The target is an archaeal THUMP domain-containing protein: MIKVFYFKNRNELKNFLESLKNKFLKGEGEFIYRISGNKLLLFYNGEIEGGNIAYVINKIEEIPELLKDYEFKSFAVRSKRNNSMEDNRIVGKMIKEKMGKIVDLENPDIKVILDDIDGLTIFFIK

The starting binder is an antibody Fv: VH: EVQLVESGGGLVKPGGSLRLSCAASGFTFSVTNMSWVRQTPEKRLEWVATIFDDGDDDYFPDSVQGRFTISRDNAKNSLYLQMNSLRAEDTAVYYCARGIGEYDGGYGFSWGQGTTVTVSS VL: DIVMTQTPLSLSVTPGQPASISCKSSQSLLSSYGYLFLNWYLQKPGQSPQLLIYLGSNRASGVPDRFSGSGSGTDFTLKISRVEAEDVGVYYCLQSFTHLYTFGGGTKVEIK

Predicted complex (target, then binder):
Amino acid sequence: MIKVFYFKNRNELKNFLESLKNKFLKGEGEFIYRISGNKLLLFYNGEIEGGNIAYVINKIEEIPELLKDYEFKSFAVRSKRNNSMEDNRIVGKMIKEKMGKIVDLENPDIKVILDDIDGLTIFFIK
Amino acid sequence: EVQLVESGGGLVKPGGSLRLSCAASGFTFSVTNMSWVRQTPEKRLEWVATIFDDGDDDYFPDSVQGRFTISRDNAKNSLYLQMNSLRAEDTAVYYCARGIGEYDGGYGFSWGQGTTVTVSS
Amino acid sequence: DIVMTQTPLSLSVTPGQPASISCKSSQSLLSSYGYLFLNWYLQKPGQSPQLLIYLGSNRASGVPDRFSGSGSGTDFTLKISRVEAEDVGVYYCLQSFTHLYTFGGGTKVEIK
């Protein structure tokens, strides 16, 4: 299971990691993580509350297949990567054309979020 | 129609602070990334800050990093710029700006009318 | 940061004559999908900047067809086929290839 977490500051991130270490000392699961600034990408086995289910991808062209089981009619793409305008256009076009979904920048059913965290490209939905 | 109306500019001494506001209308503010751009007396344009639609991410150029804070209130369709430790080189007209684009606002900016900040002894 | 170098600094044009403004970037603004992340703005006297051209060559809504943008990777040109009195002002290029946006220094266009 992979989750992404965005924290307002380092103390919140550190406190969260301390809580996870304490939980996992009791043998309730295993985790590894990557950090970039106040962003946490968590790879875990067990149950963890909060954050967003994330998908690690090699190419943005993988996104439509990973979305095939989600129910939605409309969407918007909101990349946090350096080339966000390109991501939004290319990913938006693929979802519109390959999946038959409607671009709605004002009131989407889901937002598709891309980010780069510690050398990994991820996406998640909200 | 899209409107961006800035306010809060004025005269302030070096080391002082100002808070700028931008009232937005005519588009769905809560799903739009918002920016501040300034124009110096020499007519140079400088990007100053951007905040993402959810408010979770923001970024700044090195020239204002640590001195300026950007924030938004999606319920009030309002964008803010808190400017601290002001310097003479921060003297400019400050524009509220939204991105323009088919899939997102990344084609560049649509601009308000601006508010003038003067930092002088 | 991507440095944008704009030339000339100023341009004096007889009405009806063509004008050309150059913008150069310190790195390519061409995406792997063929998009040029270069925009042009006009600031008329007493006004805020207005978008003229986006993605290298696309005219914004309401922009006359006498304005055209072109470019490759690092070299970009804005052309005005016949300058009119309403075209006076300062022209700026903007790169949006990264979220660390940078502008050219501006080109003042005047009628002589």
């Amino acid at each position: 299971m992979i989750k992404v977490f965005y924290f307002k500051n380092r103390n919140e991130l550190k406190n969260f990691l301390e809580s996870l270490k304490n939980k996992f000392l009791k043998g309730e699961g295993e985790f590894i993580y990557r950090i970039s600034g106040n962003k946490l990408l968590l790879f875990y086995n067990g149950e963890i509350e909060g954050g967003n289910i994330a998908y690690v991808i090699n190419k943005i062209e993988e996104i439509p297949e990973l979305l095939k089981d989600y129910e939605f009619k409309s969407f918007a793409v909101r990349s946090k990567r350096n080339n966000s305008m390109e991501d939004n256009r290319i990913v938006g076009k693929m979802i519109k054309e390959k999946m038959g979904k409607i671009v709605d920048l004002e009131n989407p059913d889901i937002k598709v979020i891309l980010d780069d965290i510690d050398g990994l490209t991820i996406f998640f939905i909200k | 129609e899209v409107q961006l109306v800035e306010s809060g500019g004025g005269l302030v001494k070096p080391g002082g602070s100002l808070r700028l506001s931008c009232a937005a209308s005519g588009f769905t503010f809560s799903v739009t990334n918002m920016s501040w751009v300034r124009q110096t007396p020499e007519k140079r344009l400088e990007w100053v800050a951007t905040i993402f639609d959810d408010g979770d991410d923001d970024y700044f150029p090195d020239s204002v990093q640590g001195r300026f804070t950007i924030s938004r209130d999606n319920a009030k369709n309002s964008l803010y710029l808190q400017m601290n430790s002001l310097r003479a080189e921060d003297t400019a007209v400050y524009y509220c700006a939204r991105g323009i684009g088919e899939y997102d606002g990344g084609y560049g900016f649509s601009w308000g009318q601006g508010t003038t900040v003067t930092v002088s002894s | 940061d991507i440095v944008m170098t704009q030339t000339p600094l100023s341009l004096s044009v007889t009405p009806g004559q063509p004008a050309s403004i150059s913008c150069k970037s310190s790195q390519s603004l061409l995406s792997s999908y063929g998009y040029l992340f270069l925009n042009w703005y006009l600031q008329k006297p007493g006004q805020s900047p207005q978008l003229l051209i986006y993605l290298g060559s696309n005219r914004a809504s309401g922009v006359p067809d006498r304005f055209s943008g072109s470019g490759s990777g690092t070299d970009f040109t804005l052309k005005i086929s016949r300058v009119e009195a309403e075209d006076v002002g300062v022209y700026y290029c903007l790169q949006s290839f990264t979220h660390l946006y940078t502008f050219g220094g501006g080109t003042k266009v005047e009628i002589k």

Binder residues are marked VH or VL and numbered sequentially along each chain; unmarked residues are the target's. The site has a basic side, where aspartates of VH CDR-H2 and CDR-H3 meet Lys39, Arg78, Lys80, Lys111 and Lys126. Beside it, VL lies against the loop at Asn82 and a helical surface bearing Glu61, Met85, Glu86, Arg89 and Ile90. Every structure and binding effect here is computed, and none has been measured.

What happens when VH Phe52 to Asn is combined with VL Ser96 to Thr and VL Thr98 to Ser? The variant is predicted to bind worse, so the starting sequence remains the working design. VH Phe52 rests against Lys80, while the two VL residues only graze Met85 and Asn82. Losing the ring may matter, but the variant cannot be placed reliably on the target, and no change is tested alone.

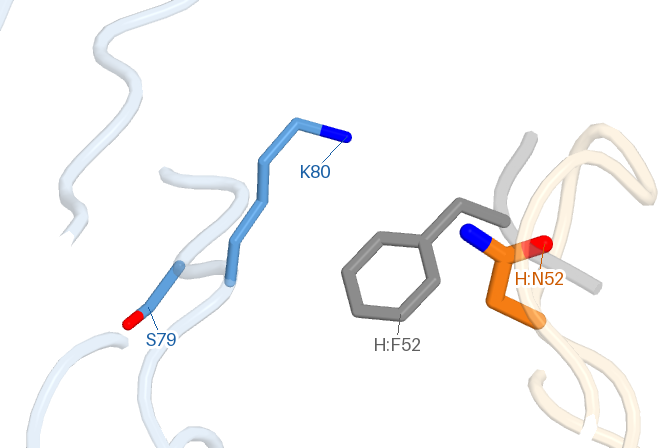
VH Phe52 to Asn near Ser79 and Lys80, with the old side chain gray, the new one orange and target residues blue. The close-ups each come from a single predicted structure, whose polar contacts are dashed; the text follows the consensus of the predictions, so the two can differ.

How does VL Phe37 to Tyr fare in CDR-L1? The predicted effect is strongly positive, and this becomes the working design. Both rings lie against Met85 and Glu86. Elsewhere, VH Phe52 gains contact with Ser79 and VH Asp56 pairs with Lys80, while VL Ser31 stops packing against Glu86. A hydroxyl plausibly suits the acidic neighbor, though these contacts do not explain so large a gain.

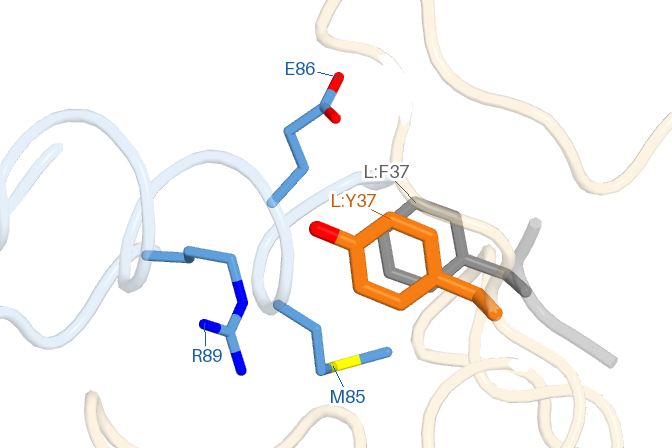
VL Phe37 to Tyr beside Met85, Glu86 and Arg89.

What about VH Asp104 to Arg, together with VL Leu36 to Met and VL His99 to Asn? This is a far poorer predicted binder and is set aside. The antibody adopts a different pose. VH Asp104 formed a salt bridge with Arg78, whereas the arginine lands by Asp69 and Tyr70. VL position 99 leaves Arg81 and Asn82, and VL position 36 makes no lasting contact either way. Repulsion from Arg78 is a plausible cause, though not an isolated one.

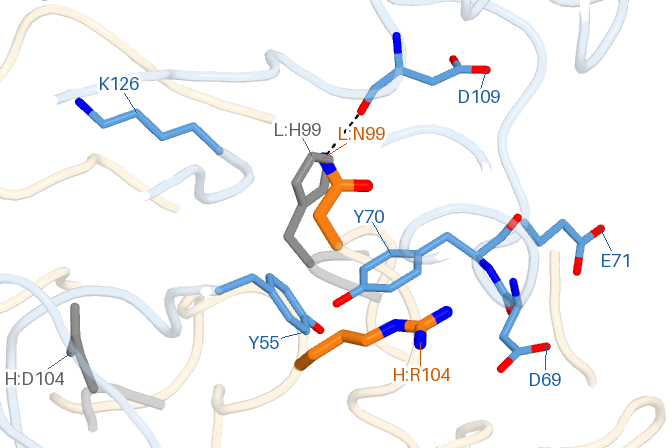
VH Asp104 to Arg and VL His99 to Asn near Asp69, Tyr70, Asp109 and Lys126, with the earlier binder overlaid on the variant's pose.

And if VH Asp104 to Gly is the only change? The variant is predicted to bind much worse and is dropped. Glycine keeps the backbone hydrogen bond to Asn88 but loses both the packing and the salt bridge with Arg78. The two replacements together suggest that this CDR-H3 position benefits from an acid facing that arginine.

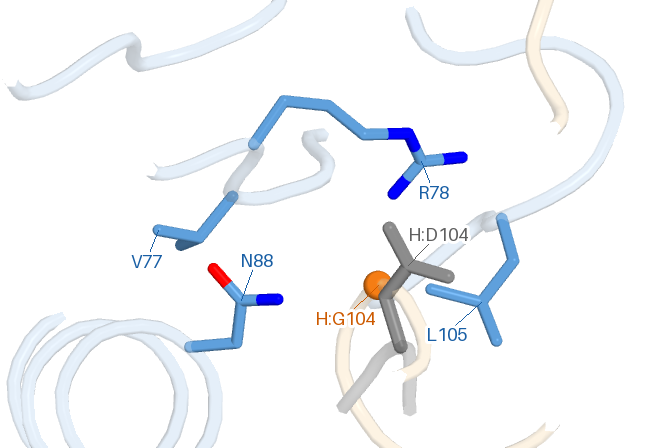
VH Asp104 to Gly near Arg78 and Asn88.

What follows from three VL changes, Tyr33 to Asn, Tyr37 to Phe and Ser96 to Gly? The predicted effect is strongly negative, and none is kept. In the working design, VL Tyr33 hydrogen-bonds to Glu61 and lies against Glu86 and Ile90, while VL Tyr37 and VL Ser96 touch Met85. The variant has no dependable pose. It undoes the earlier gain at VL position 37, but the other changes may also contribute.

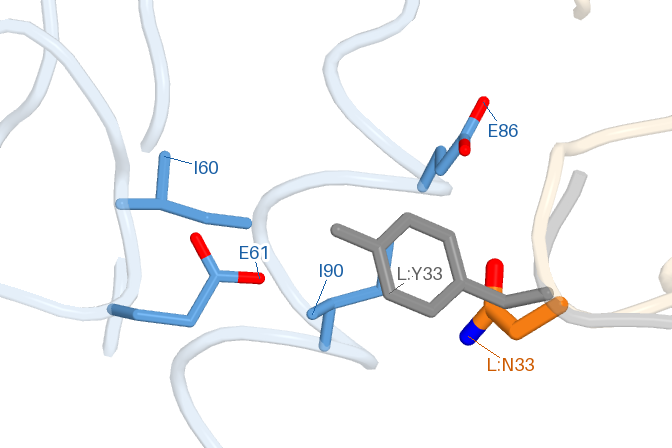
VL Tyr33 to Asn near Ile60, Glu61, Glu86 and Ile90.

How does VL Tyr33 to His do alongside VH Val31 to Arg and VH Asp57 to Trp? It is far inferior by the score, so the working design stands. The histidine keeps the tyrosine's contacts and adds a hydrogen bond to Glu86. However, VH Arg31 brings positive charge near Lys111, and VH Trp57 trades a salt bridge with Lys39 for packing against Lys39 and Lys80. Both VH changes make the binder less negative against a basic surface, which may explain the loss.

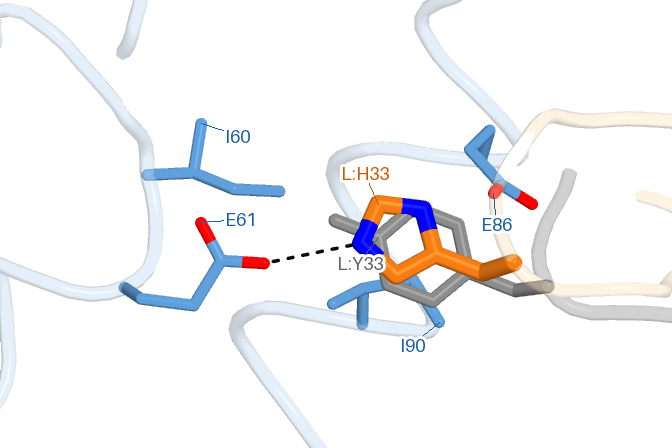
VL Tyr33 to His among Ile60, Glu61, Glu86 and Ile90.

What does VL Ser96 to Val do in CDR-L3? Predicted binding is about the same, and serine stays. Either side chain touches Met85, although with valine VL Tyr101 loses its own contact there. Extra hydrophobic bulk seems to bring no net benefit.

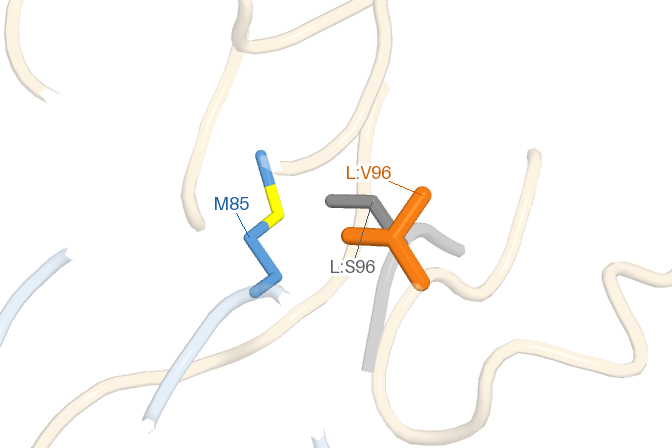
VL Ser96 to Val next to Met85.

What is the effect of VL Tyr33 to Asp? The variant is a much poorer predicted binder, with no trustworthy pose, and is discarded. Aspartate removes the ring that covers Ile90 and would put negative charge near Glu61 and Glu86. Either could hurt, and this single change shows that the position matters in the predictions.

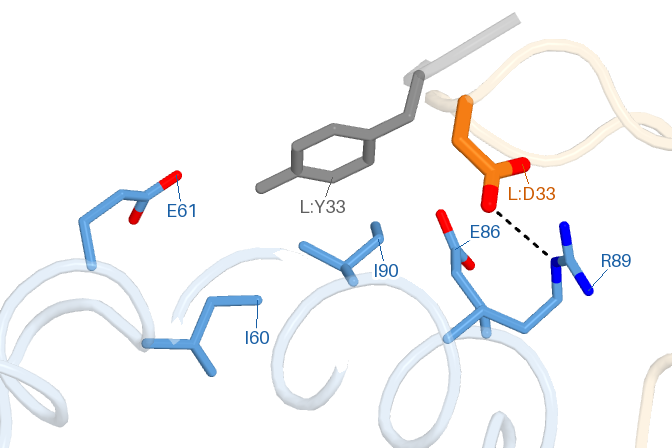
VL Tyr33 to Asp near Glu61, Glu86, Arg89 and Ile90.

What comes of three VH changes, Phe52 to Trp, Asp56 to Tyr and Gly99 to Ala? The variant is predicted to bind better, and all three enter the working design. VH Trp52 still leans on Lys80, and its indole can donate the new hydrogen bond to the Ser79 backbone. VH Tyr56 gives up salt bridges with Lys80 and Lys126 but extends its packing from Tyr6 to Phe7 and Lys8. Meanwhile, VH Asp54 switches from Lys126 to Lys80. VH position 99 has no stable target contact before or after. The aromatics are the likelier contributors, though their shares are unknown.

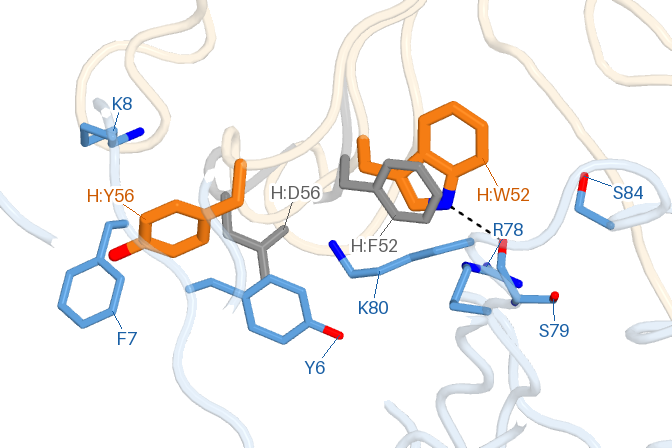
VH Asp56 to Tyr and VH Phe52 to Trp near Tyr6, Phe7, Lys8, Ser79 and Lys80.

What about Gly55 to Glu, Tyr56 to Met and Tyr103 to Phe, all in VH? The predicted effect is negative, and the working design is unchanged. VH Glu55 only brushes Lys8, where glycine made a backbone hydrogen bond. VH Met56 loses Phe7. VH Phe103 keeps Arg89, Gly92, Lys96 and Val103 but loses Lys93. Each change gives something up, so none can be singled out.

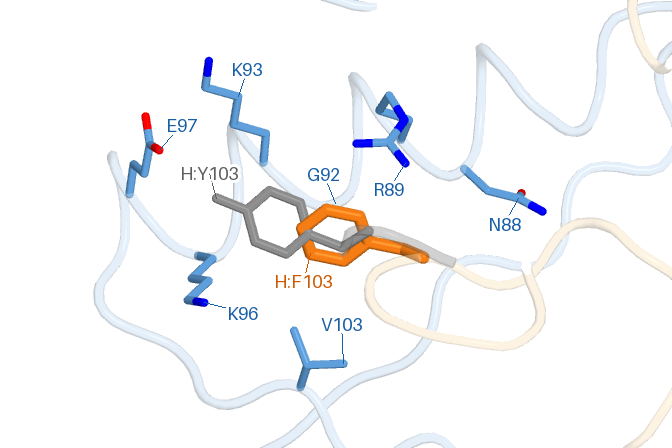
VH Tyr103 to Phe near Arg89, Gly92, Lys93, Lys96 and Val103.

How does VH Asp57 to Tyr fare alone? It is predicted to bind far worse, so aspartate stays. The aspartate forms salt bridges with Lys39 and Lys80, despite sitting near the like-charged Asp115. Tyrosine packs against both lysines and hydrogen-bonds to Lys39 and Asp115, yet cannot pair charges. As the tryptophan variant also suggests, charge seems to be worth more here than aromatic surface.

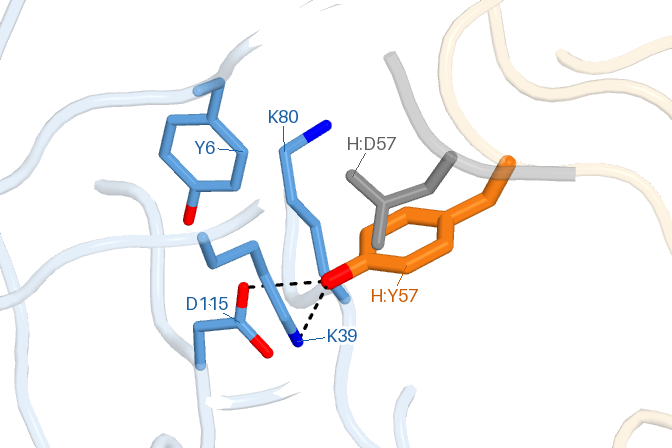
VH Asp57 to Tyr among Tyr6, Lys39, Lys80 and Asp115.

And VL His99 to Asn on its own? This is a better predicted binder and becomes the working design. Like histidine, asparagine hydrogen-bonds to the Arg81 backbone and to Asn82, and it adds a bond to Ser84. A compact amide that both donates and accepts hydrogen bonds appears to suit this polar loop. Its earlier appearance beside VH Arg104 shows how companion changes can mask a useful one.

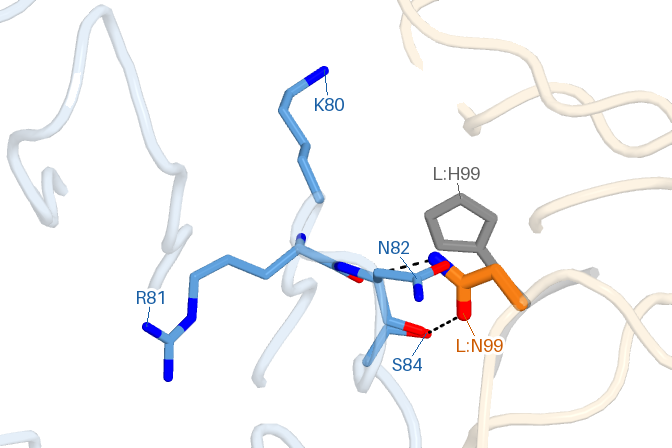
VL His99 to Asn beside Arg81, Asn82 and Ser84.

What results from VH Gly105 to Ser with VL Ser31 to Ala and VL Tyr35 to Gln? The combination is inferior by the score and is not kept. VL Ala31 touches Glu86 but cannot make serine's hydrogen bond. VL Gln35 keeps Arg89 but loses the tyrosine's contact with Ile90. Neither residue at VH position 105 holds a target contact. The thinner CDR-L1 grip may be responsible.

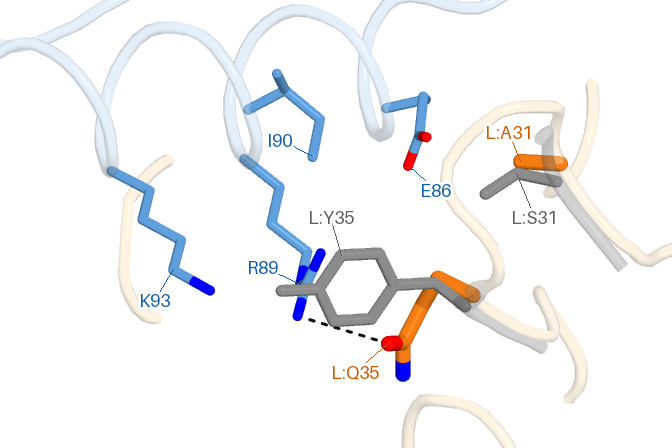
VL Tyr35 to Gln and VL Ser31 to Ala near Glu86, Arg89 and Ile90.

What does VH Val31 to Phe do in CDR-H1? The predicted effect is roughly neutral, and valine is retained. Both residues hydrogen-bond to Arg78 through the backbone and touch Glu106. The ring also reaches Asn107, Pro108 and Lys111, but added contact does not always improve the prediction.

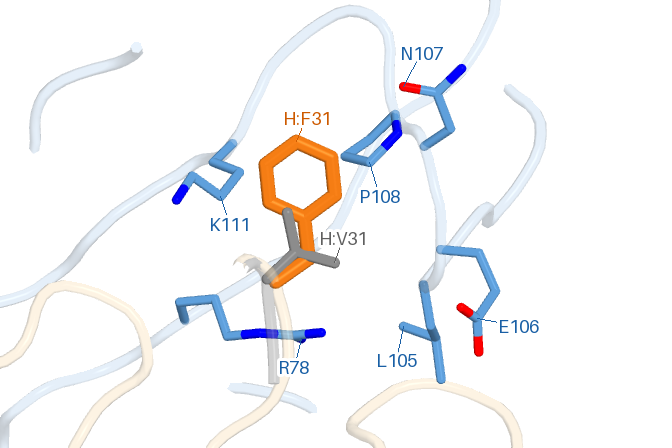
VH Val31 to Phe near Arg78, Glu106, Asn107, Pro108 and Lys111.

The best design overall carries VH Trp52, Tyr56 and Ala99 with VL Tyr37 and Asn99. It is predicted to bind far better than the start, with a confidently modelled interface: VH: EVQLVESGGGLVKPGGSLRLSCAASGFTFSVTNMSWVRQTPEKRLEWVATIWDDGYDDYFPDSVQGRFTISRDNAKNSLYLQMNSLRAEDTAVYYCARAIGEYDGGYGFSWGQGTTVTVSS VL: DIVMTQTPLSLSVTPGQPASISCKSSQSLLSSYGYLYLNWYLQKPGQSPQLLIYLGSNRASGVPDRFSGSGSGTDFTLKISRVEAEDVGVYYCLQSFTNLYTFGGGTKVEIK

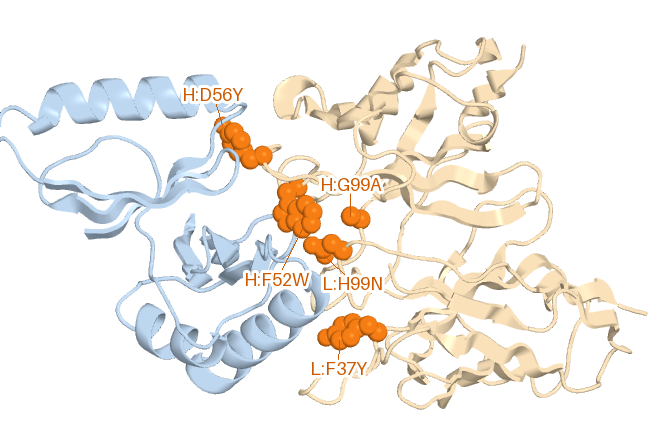
The final complex, with the target pale blue, the binder pale orange and side chains that differ from the start as orange spheres.

Against this target, the predictions favor acids at VH positions 57 and 104, facing Lys39, Lys80 and Arg78, although the final model does not show the VH Asp104 salt bridge. On the helical surface they favor VL Tyr33, bridging Glu61 and Ile90, and VL Tyr37, which covers Met85 and in the final model hydrogen-bonds to Glu86. The Arg81 to Ser84 stretch suits a small amide at VL position 99. Aromatics at VH positions 52 and 56, and keeping VH Tyr103, VL Ser31 and VL Tyr35, are supported only by grouped changes.

The predictions argue against trading those two acids for rings, glycine or positive charge, and against placing an acid at VL position 33. Larger hydrophobic side chains at VH position 31 or VL position 96 offer no predicted gain.